# Nanobody mutations against a Cafeteria roenbergensis SKP1 protein

A glutamate on one of the target's helices stands out at this site, ringed by aromatic, aliphatic and arginine side chains of the starting nanobody. The target is the SKP1 component dimerisation domain-containing protein of Cafeteria roenbergensis. All structures and binding outcomes here are predictions, with no affinity measurements behind them.

Target sequence: MALSVIIKTTDDAEIKASRDLVTKYFGVVREFPGFGEEDDKEDNEEVPLSHSKTVIERMIAFAEKFNTEEFKPPRPIKKTKSLTEQGVPAWASEFNDSIPLAEKFELLQAADEVQFEGLVELMACSIAKVYVDMDPKVKAATFALSRDYTPEEEAAIRKEETWAEED

Starting nanobody: EVQLVESGGGLVQPGGSLRLSCVGSGRTFGISSFGWYRQAPGQEPEFLARILRDGITIYADSVKGRFTISRDLAKSTVYLQMDYLKPEDTAVYYCNARLPFFRGEAWGQGTQVTVSS

Numbering runs sequentially along each chain and follows no antibody scheme. Each step makes one mutation in the parent, meaning the best design so far.

Step 1. Binder Phe29 to Ser changes a CDR1 residue with no stable hold on the target. The thing to know about this mutation is that it greatly strengthens the predicted interaction, and the variant becomes the parent. Ser29 hydrogen-bonds to target Glu152, and binder Ser32 to target Asp112. Target Glu153 gains a salt bridge with binder Arg53 and contact with binder Phe101, while binder Asp61 leaves target Pro33. A smaller, polar residue may let the loops settle against this acidic surface.

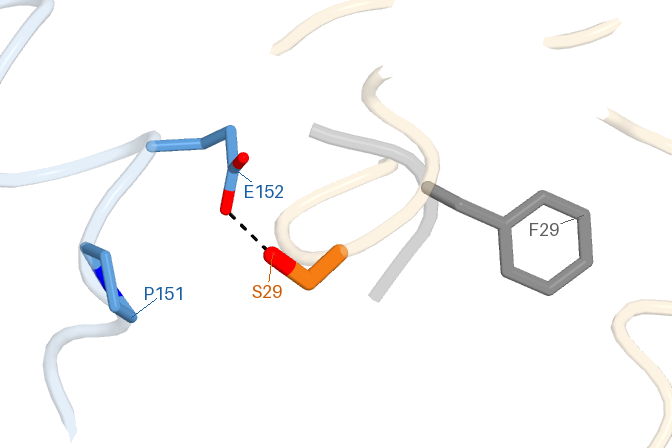
Phe29 to Ser beside target Pro151 and Glu152, with the old side chain gray, the new one orange and target residues blue. These views use one predicted model apiece and draw its polar contacts as dashes; only those that persist from model to model count as bonds in the text.

Step 2. Binder Phe101 to Glu replaces a CDR3 ring lying against target Leu108, Asp112, Val120, Tyr149, Glu153, Ala156 and Ile157, with a backbone hydrogen bond to Asp112. What it produces is far weaker predicted binding, so the parent stays. The variant cannot be placed reliably on the target. A carboxylate probably suits neither the hydrophobic patch nor the acids around it.

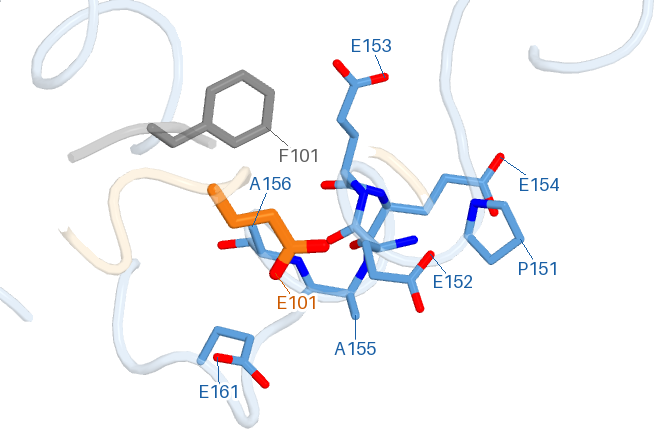
Phe101 to Glu, laid onto the parent's pose, with target Pro151 through Ala156 and Glu161.

Step 3. Binder Ile56 to Leu reshapes a CDR2 side chain resting on target Leu49 and Ser50. In simulations of the complex, the variant is predicted to bind more favorably than the parent, and it takes the parent's place. Leu56 keeps only the Leu49 contact, and binder Asp61 returns to target Pro33. The shifted branch may fit this edge better, though the contacts do not clearly explain the gain.

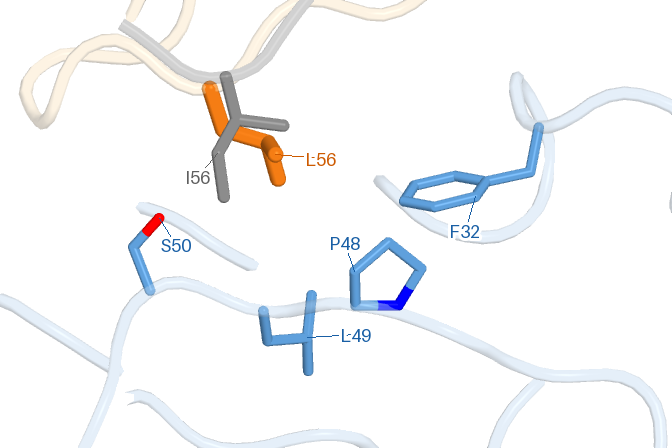
Ile56 to Leu with target Phe32, Pro48, Leu49 and Ser50.

Step 4. Binder Pro100 to Arg alters a CDR3 residue that only grazes target Asp112. The mutation leaves the predicted interaction about the same and is not kept. Arg100 merely brushes target Asp112 and Tyr149. Binder Leu52 and Arg103 lose their respective links to target Glu113 and Glu161, and binder Arg27 nears the like-charged target Lys159. Position 100 seems to contribute little.

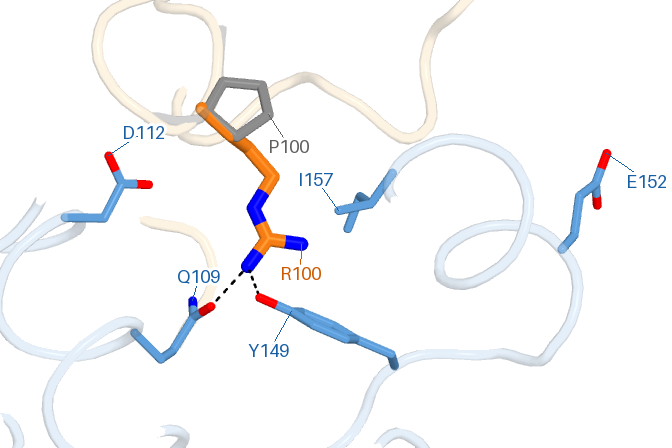
Pro100 to Arg with target Gln109, Asp112 and Tyr149.

Step 5. Binder Phe102 to Arg replaces the CDR3 ring seated on target Gln115, Phe116, Glu117 and Val120. The result is much weaker computed binding, and Phe102 stays. Arg102 retains Val120 and forms a salt bridge with target Glu121, but lies near the positive target Lys72 and Arg75. Binder Arg98 gains a hydrogen bond to target Gln115, while binder Leu52, Asp54 and Phe101 all lose contacts. The new polar bonds apparently cannot repay the lost packing and added repulsion.

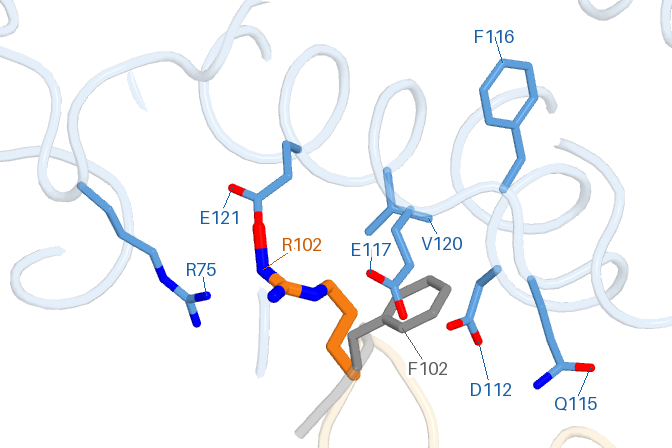
Phe102 to Arg with target Arg75, Gln115, Phe116, Glu117, Val120 and Glu121.

Step 6. Binder Ile58 to Leu moves a branch point in CDR2, where isoleucine touches target Glu31 and Phe32. This variant is computed to bind far less favorably than the parent and is dropped. Leu58 reaches only Phe32. Binder Arg50 loses its packing against target Glu31, and binder Asp54 its backbone hydrogen bond to target Glu113. Side-chain shape appears to matter here, beyond hydrophobicity alone.

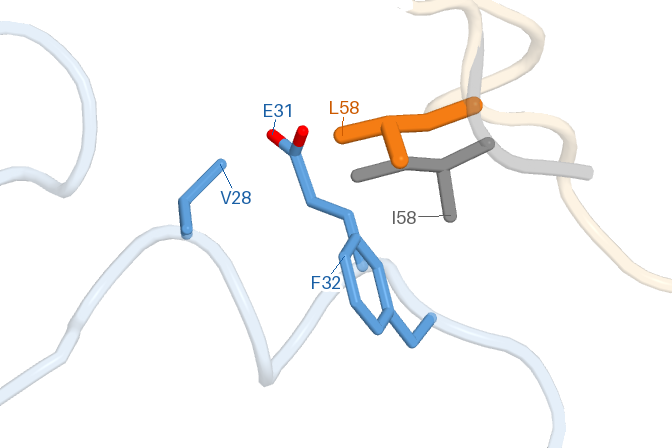
Ile58 to Leu with target Val28, Glu31 and Phe32.

Step 7. Binder Ser29 to Asn enlarges a residue that, in this parent's model, only skims target Pro151 and Glu152. The predicted interaction is essentially unchanged, so serine remains. Asn29 leans on target Thr150, and binder Arg53 approaches the like-charged target Arg147. Since either polar residue serves, the gain in step 1 may owe more to removing phenylalanine than to a particular hydrogen bond.

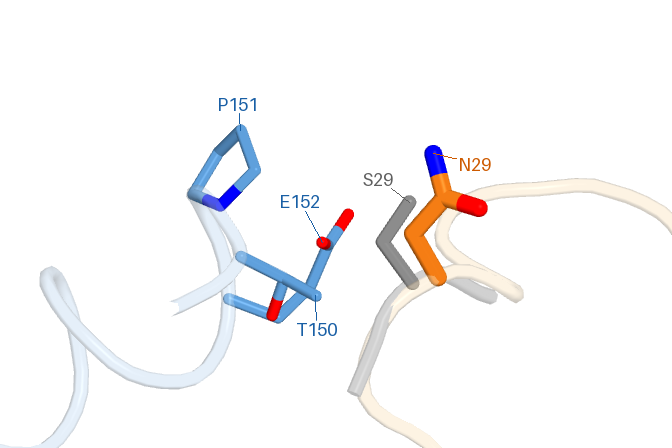
Ser29 to Asn with target Thr150, Pro151 and Glu152.

Step 8. Binder Ile58 to Val shortens the side chain that meets target Glu31 and Phe32. What this produces is weaker predicted binding, and the parent stands. Val58 keeps Phe32 but loses Glu31, as leucine does. Its milder penalty may reflect the beta branch it shares with isoleucine, since the other contacts survive.

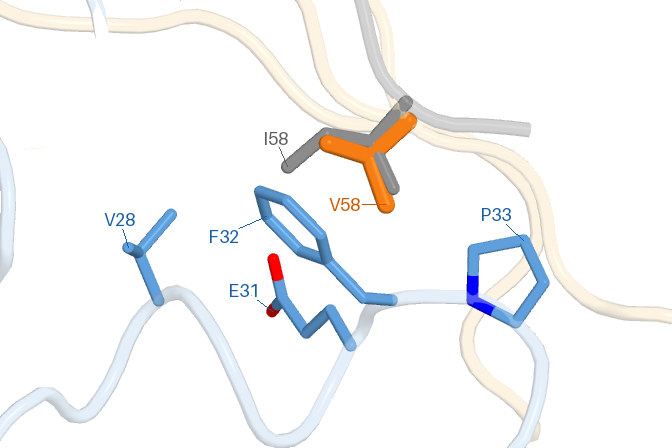
Ile58 to Val with target Val28, Glu31, Phe32 and Pro33.

Step 9. Binder Arg103 to Phe exchanges a CDR3 residue that lies against target Glu161 and forms a salt bridge with it. In the modelled complex, the variant is predicted to bind less favorably than the parent, so it is set aside. Phe103 instead contacts target Arg75 and Ala156. That packing is probably worth less than a positive charge beside the target's acidic tail.

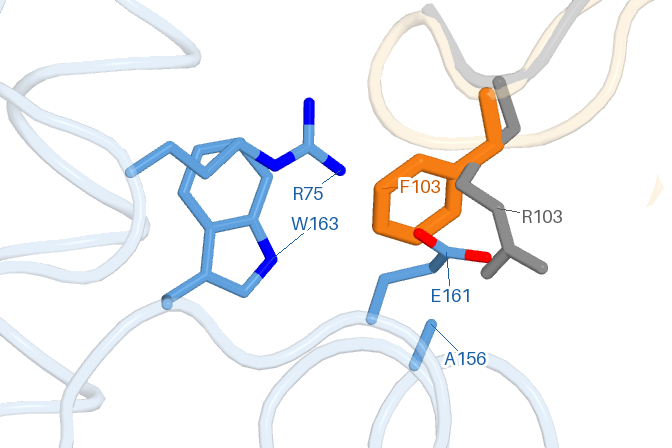
Arg103 to Phe with target Arg75, Ala156, Glu161 and Trp163.

Step 10. Binder Ser32 to Asp changes the CDR1 residue hydrogen-bonded to target Asp112. The point to note is that it sharply weakens the predicted interaction, so serine is retained. No dependable pose emerges from which to read new contacts. Repulsion between the new carboxylate and Asp112 is a likely cause.

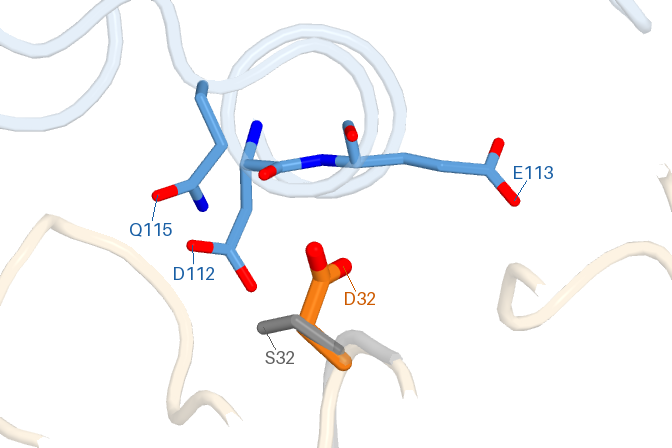
Ser32 to Asp, laid onto the parent's pose, with target Asp112, Glu113 and Gln115.

Step 11. Binder Phe101 to Lys replaces the ring that, in this parent, covers target Leu108, Asp112 and Val120, with a backbone hydrogen bond to Asp112. It yields far weaker computed binding and is discarded. The variant's placement is uncertain. With both charges disfavored, the position probably depends on hydrophobic bulk, despite its acidic surroundings.

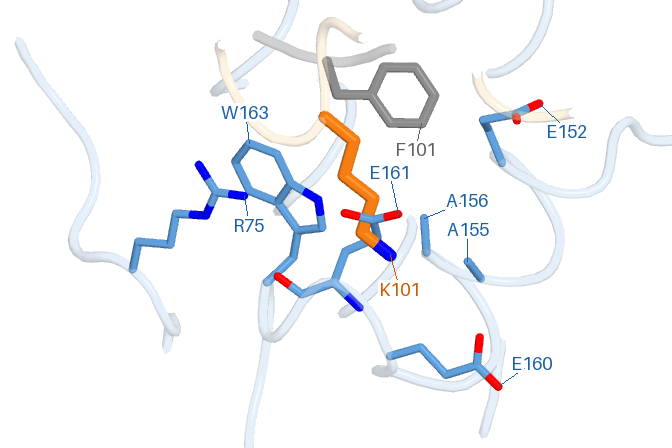
Phe101 to Lys, laid onto the parent's pose, with target Arg75, Glu152, Ala156, Glu160 and Glu161.

Step 12. Binder Asp54 to Ser alters a CDR2 residue that sits against target Ser50 and Glu113, hydrogen-bonding to the first and making a backbone hydrogen bond with the second. From simulations, the variant is expected to bind more favorably, and it becomes the parent. Ser54 preserves those bonds and adds another to Glu113. The likely benefit is that a hydroxyl can donate to this glutamate, whereas aspartate holds a like charge beside it.

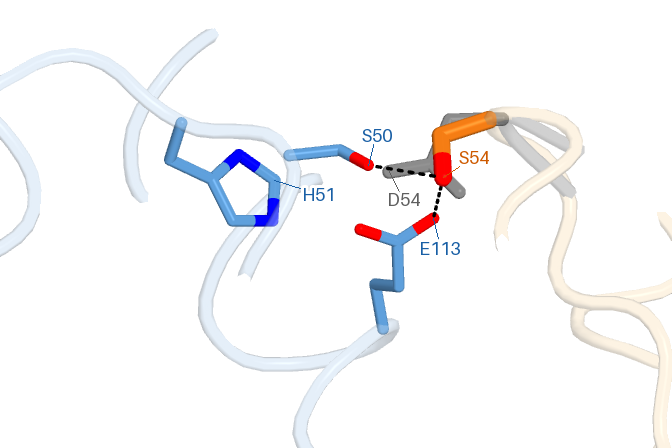
Asp54 to Ser with target Ser50, His51 and Glu113.

Step 13. Binder Arg50 to Lys changes the CDR2 residue that rests on target Glu31 and pairs with its charge. The mutation weakens the predicted interaction and is not carried forward. Lys50 keeps both contacts, and binder Arg103 gains a salt bridge with target Glu160. However, binder framework residues Tyr37 and Phe47 lose Glu31, and binder Leu56 loses target Leu49. Arginine's broad guanidinium group may hold the glutamate where its other partners can reach it.

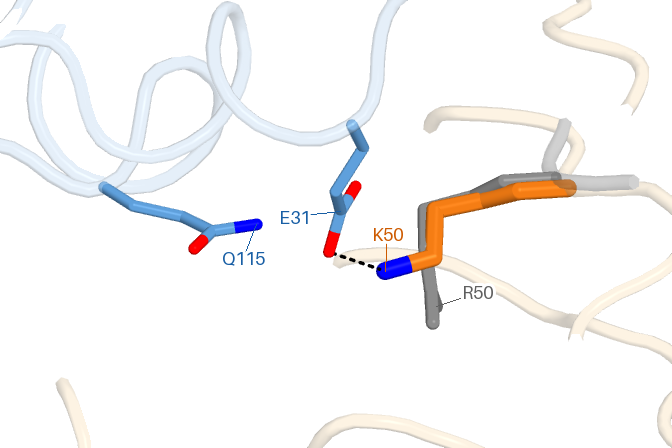
Arg50 to Lys with target Glu31 and Gln115.

Step 14. Binder Arg27 to Glu reverses a CDR1 charge in glancing contact with target Glu152 and Ala155. What follows is practically unaltered predicted binding, and the parent is kept. Glu27 only brushes target Lys159. The position is probably too peripheral for its charge to count.

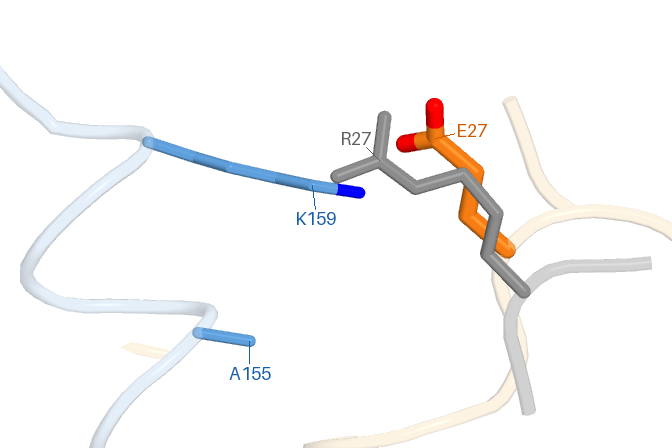
Arg27 to Glu with target Ala155 and Lys159.

Step 15. Binder Pro100 to Ile replaces the proline at the fringe of target Asp112. The variant is modelled to bind about as favorably as the parent, which stays. Ile100 lies against target Glu152 and Glu153, and binder Ser29 gains a backbone hydrogen bond to target Thr150. Hydrocarbon laid against charged side chains may simply earn little.

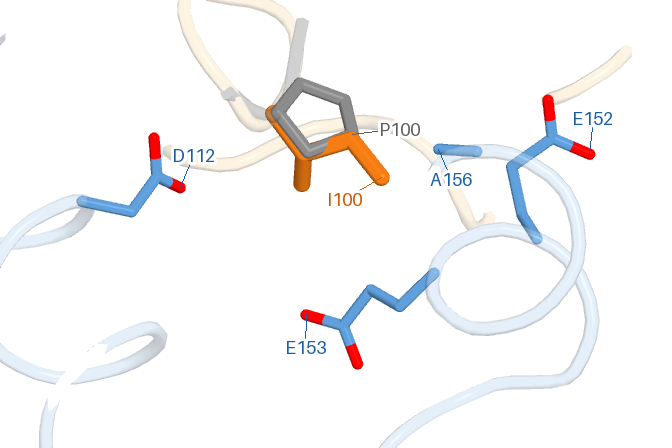
Pro100 to Ile with target Asp112, Glu152, Glu153 and Ala156.

Step 16. Binder Arg50 to Gly removes the side chain that touches target Glu31 and forms a salt bridge with it. The thing to know is that this greatly weakens the predicted interaction, so arginine stays. Gly50 makes no lasting contact, and the nanobody adopts a different pose. Together with the lysine result, this suggests that Arg50 helps set the binder's orientation.

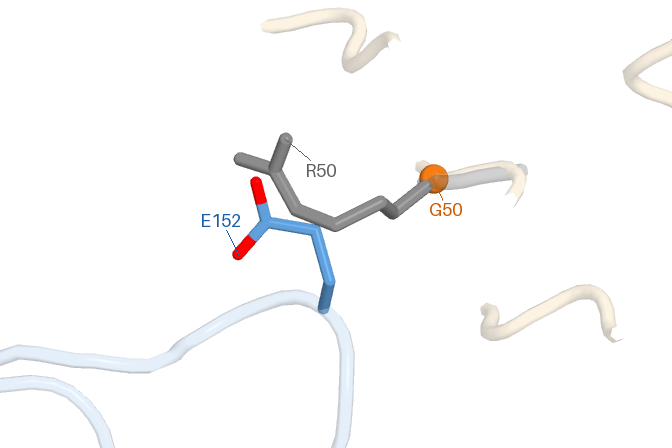
Arg50 to Gly, with the parent laid onto the variant's pose and target Glu152 drawn.

Step 17. Binder Pro100 to Arg is now made in the Ser54 parent, where proline still scarcely meets target Asp112. It produces about the same predicted binding and is not adopted. This time Arg100 rests on target Tyr149 and forms a salt bridge with target Glu153. Binder Arg27 pairs with target Glu160, and binder Phe101 trades target Ala156 for Tyr149. The new salt bridges may only just repay the cost of shedding water.

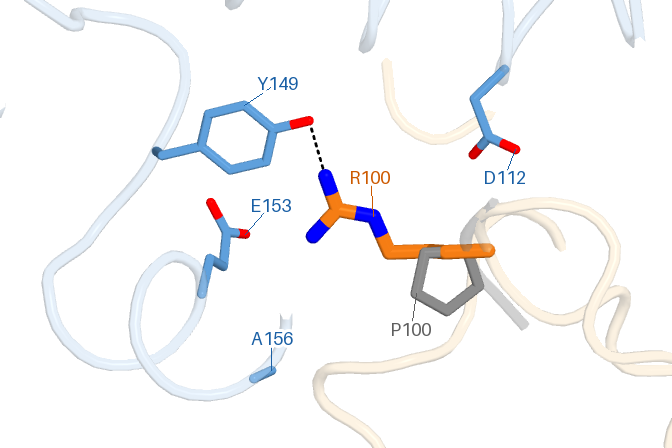
Pro100 to Arg with target Asp112, Tyr149, Glu153 and Ala156.

Step 18. Binder Leu56 to Arg changes the CDR2 residue resting on target Leu49. In simulations, the variant is predicted to bind less favorably than the parent, and leucine remains. Arg56 shifts onto target Pro48 and hydrogen-bonds to its backbone. The hydrophobic contact with Leu49, which leucine and isoleucine both make, appears more valuable.

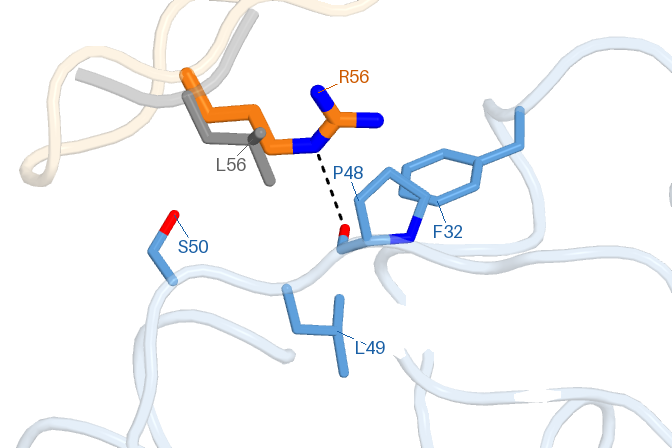
Leu56 to Arg with target Phe32, Pro48, Leu49 and Ser50.

The best design overall comes from step 12 and carries Phe29 to Ser, Ile56 to Leu and Asp54 to Ser. It is predicted to bind far better than the starting nanobody, and its interface is modelled with confidence.

Final nanobody: EVQLVESGGGLVQPGGSLRLSCVGSGRTSGISSFGWYRQAPGQEPEFLARILRSGLTIYADSVKGRFTISRDLAKSTVYLQMDYLKPEDTAVYYCNARLPFFRGEAWGQGTQVTVSS

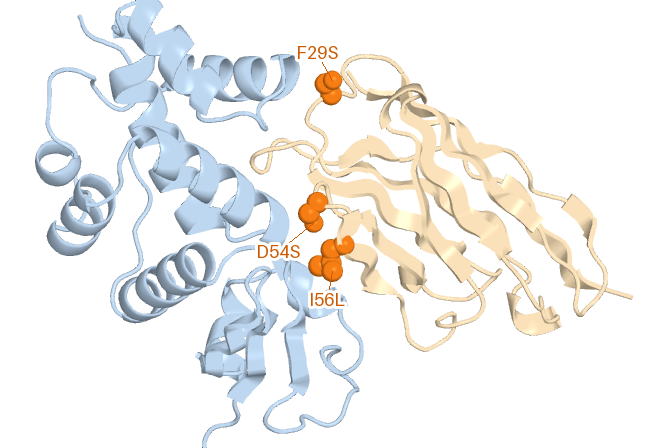
The whole final complex, with the target pale blue, the binder pale orange and the side chains that differ from the start as orange spheres.

The predictions favor a binder with two anchors. One surrounds target Glu31 with binder Arg50 and Ile58, accompanied by Tyr37, Phe47 and Arg98. Even conservative replacements at 50 and 58 are disfavored. The other sets binder Phe101 and Phe102 on the patch around target Leu108, Phe116 and Val120, where the rings do far better than any charged residue tried.

Around these anchors, the predictions favor small, neutral, polar side chains at binder positions 29, 32 and 54, and leucine at 56. They also prefer arginine to phenylalanine at 103, although its salt bridges vary between models and are absent from the final one. Binder positions 27 and 100 tolerate the mutations tried without benefiting. The changes to avoid, by these predictions, are a bulky ring at 29, arginine at 56, and acidic side chains facing target Asp112 or Glu113.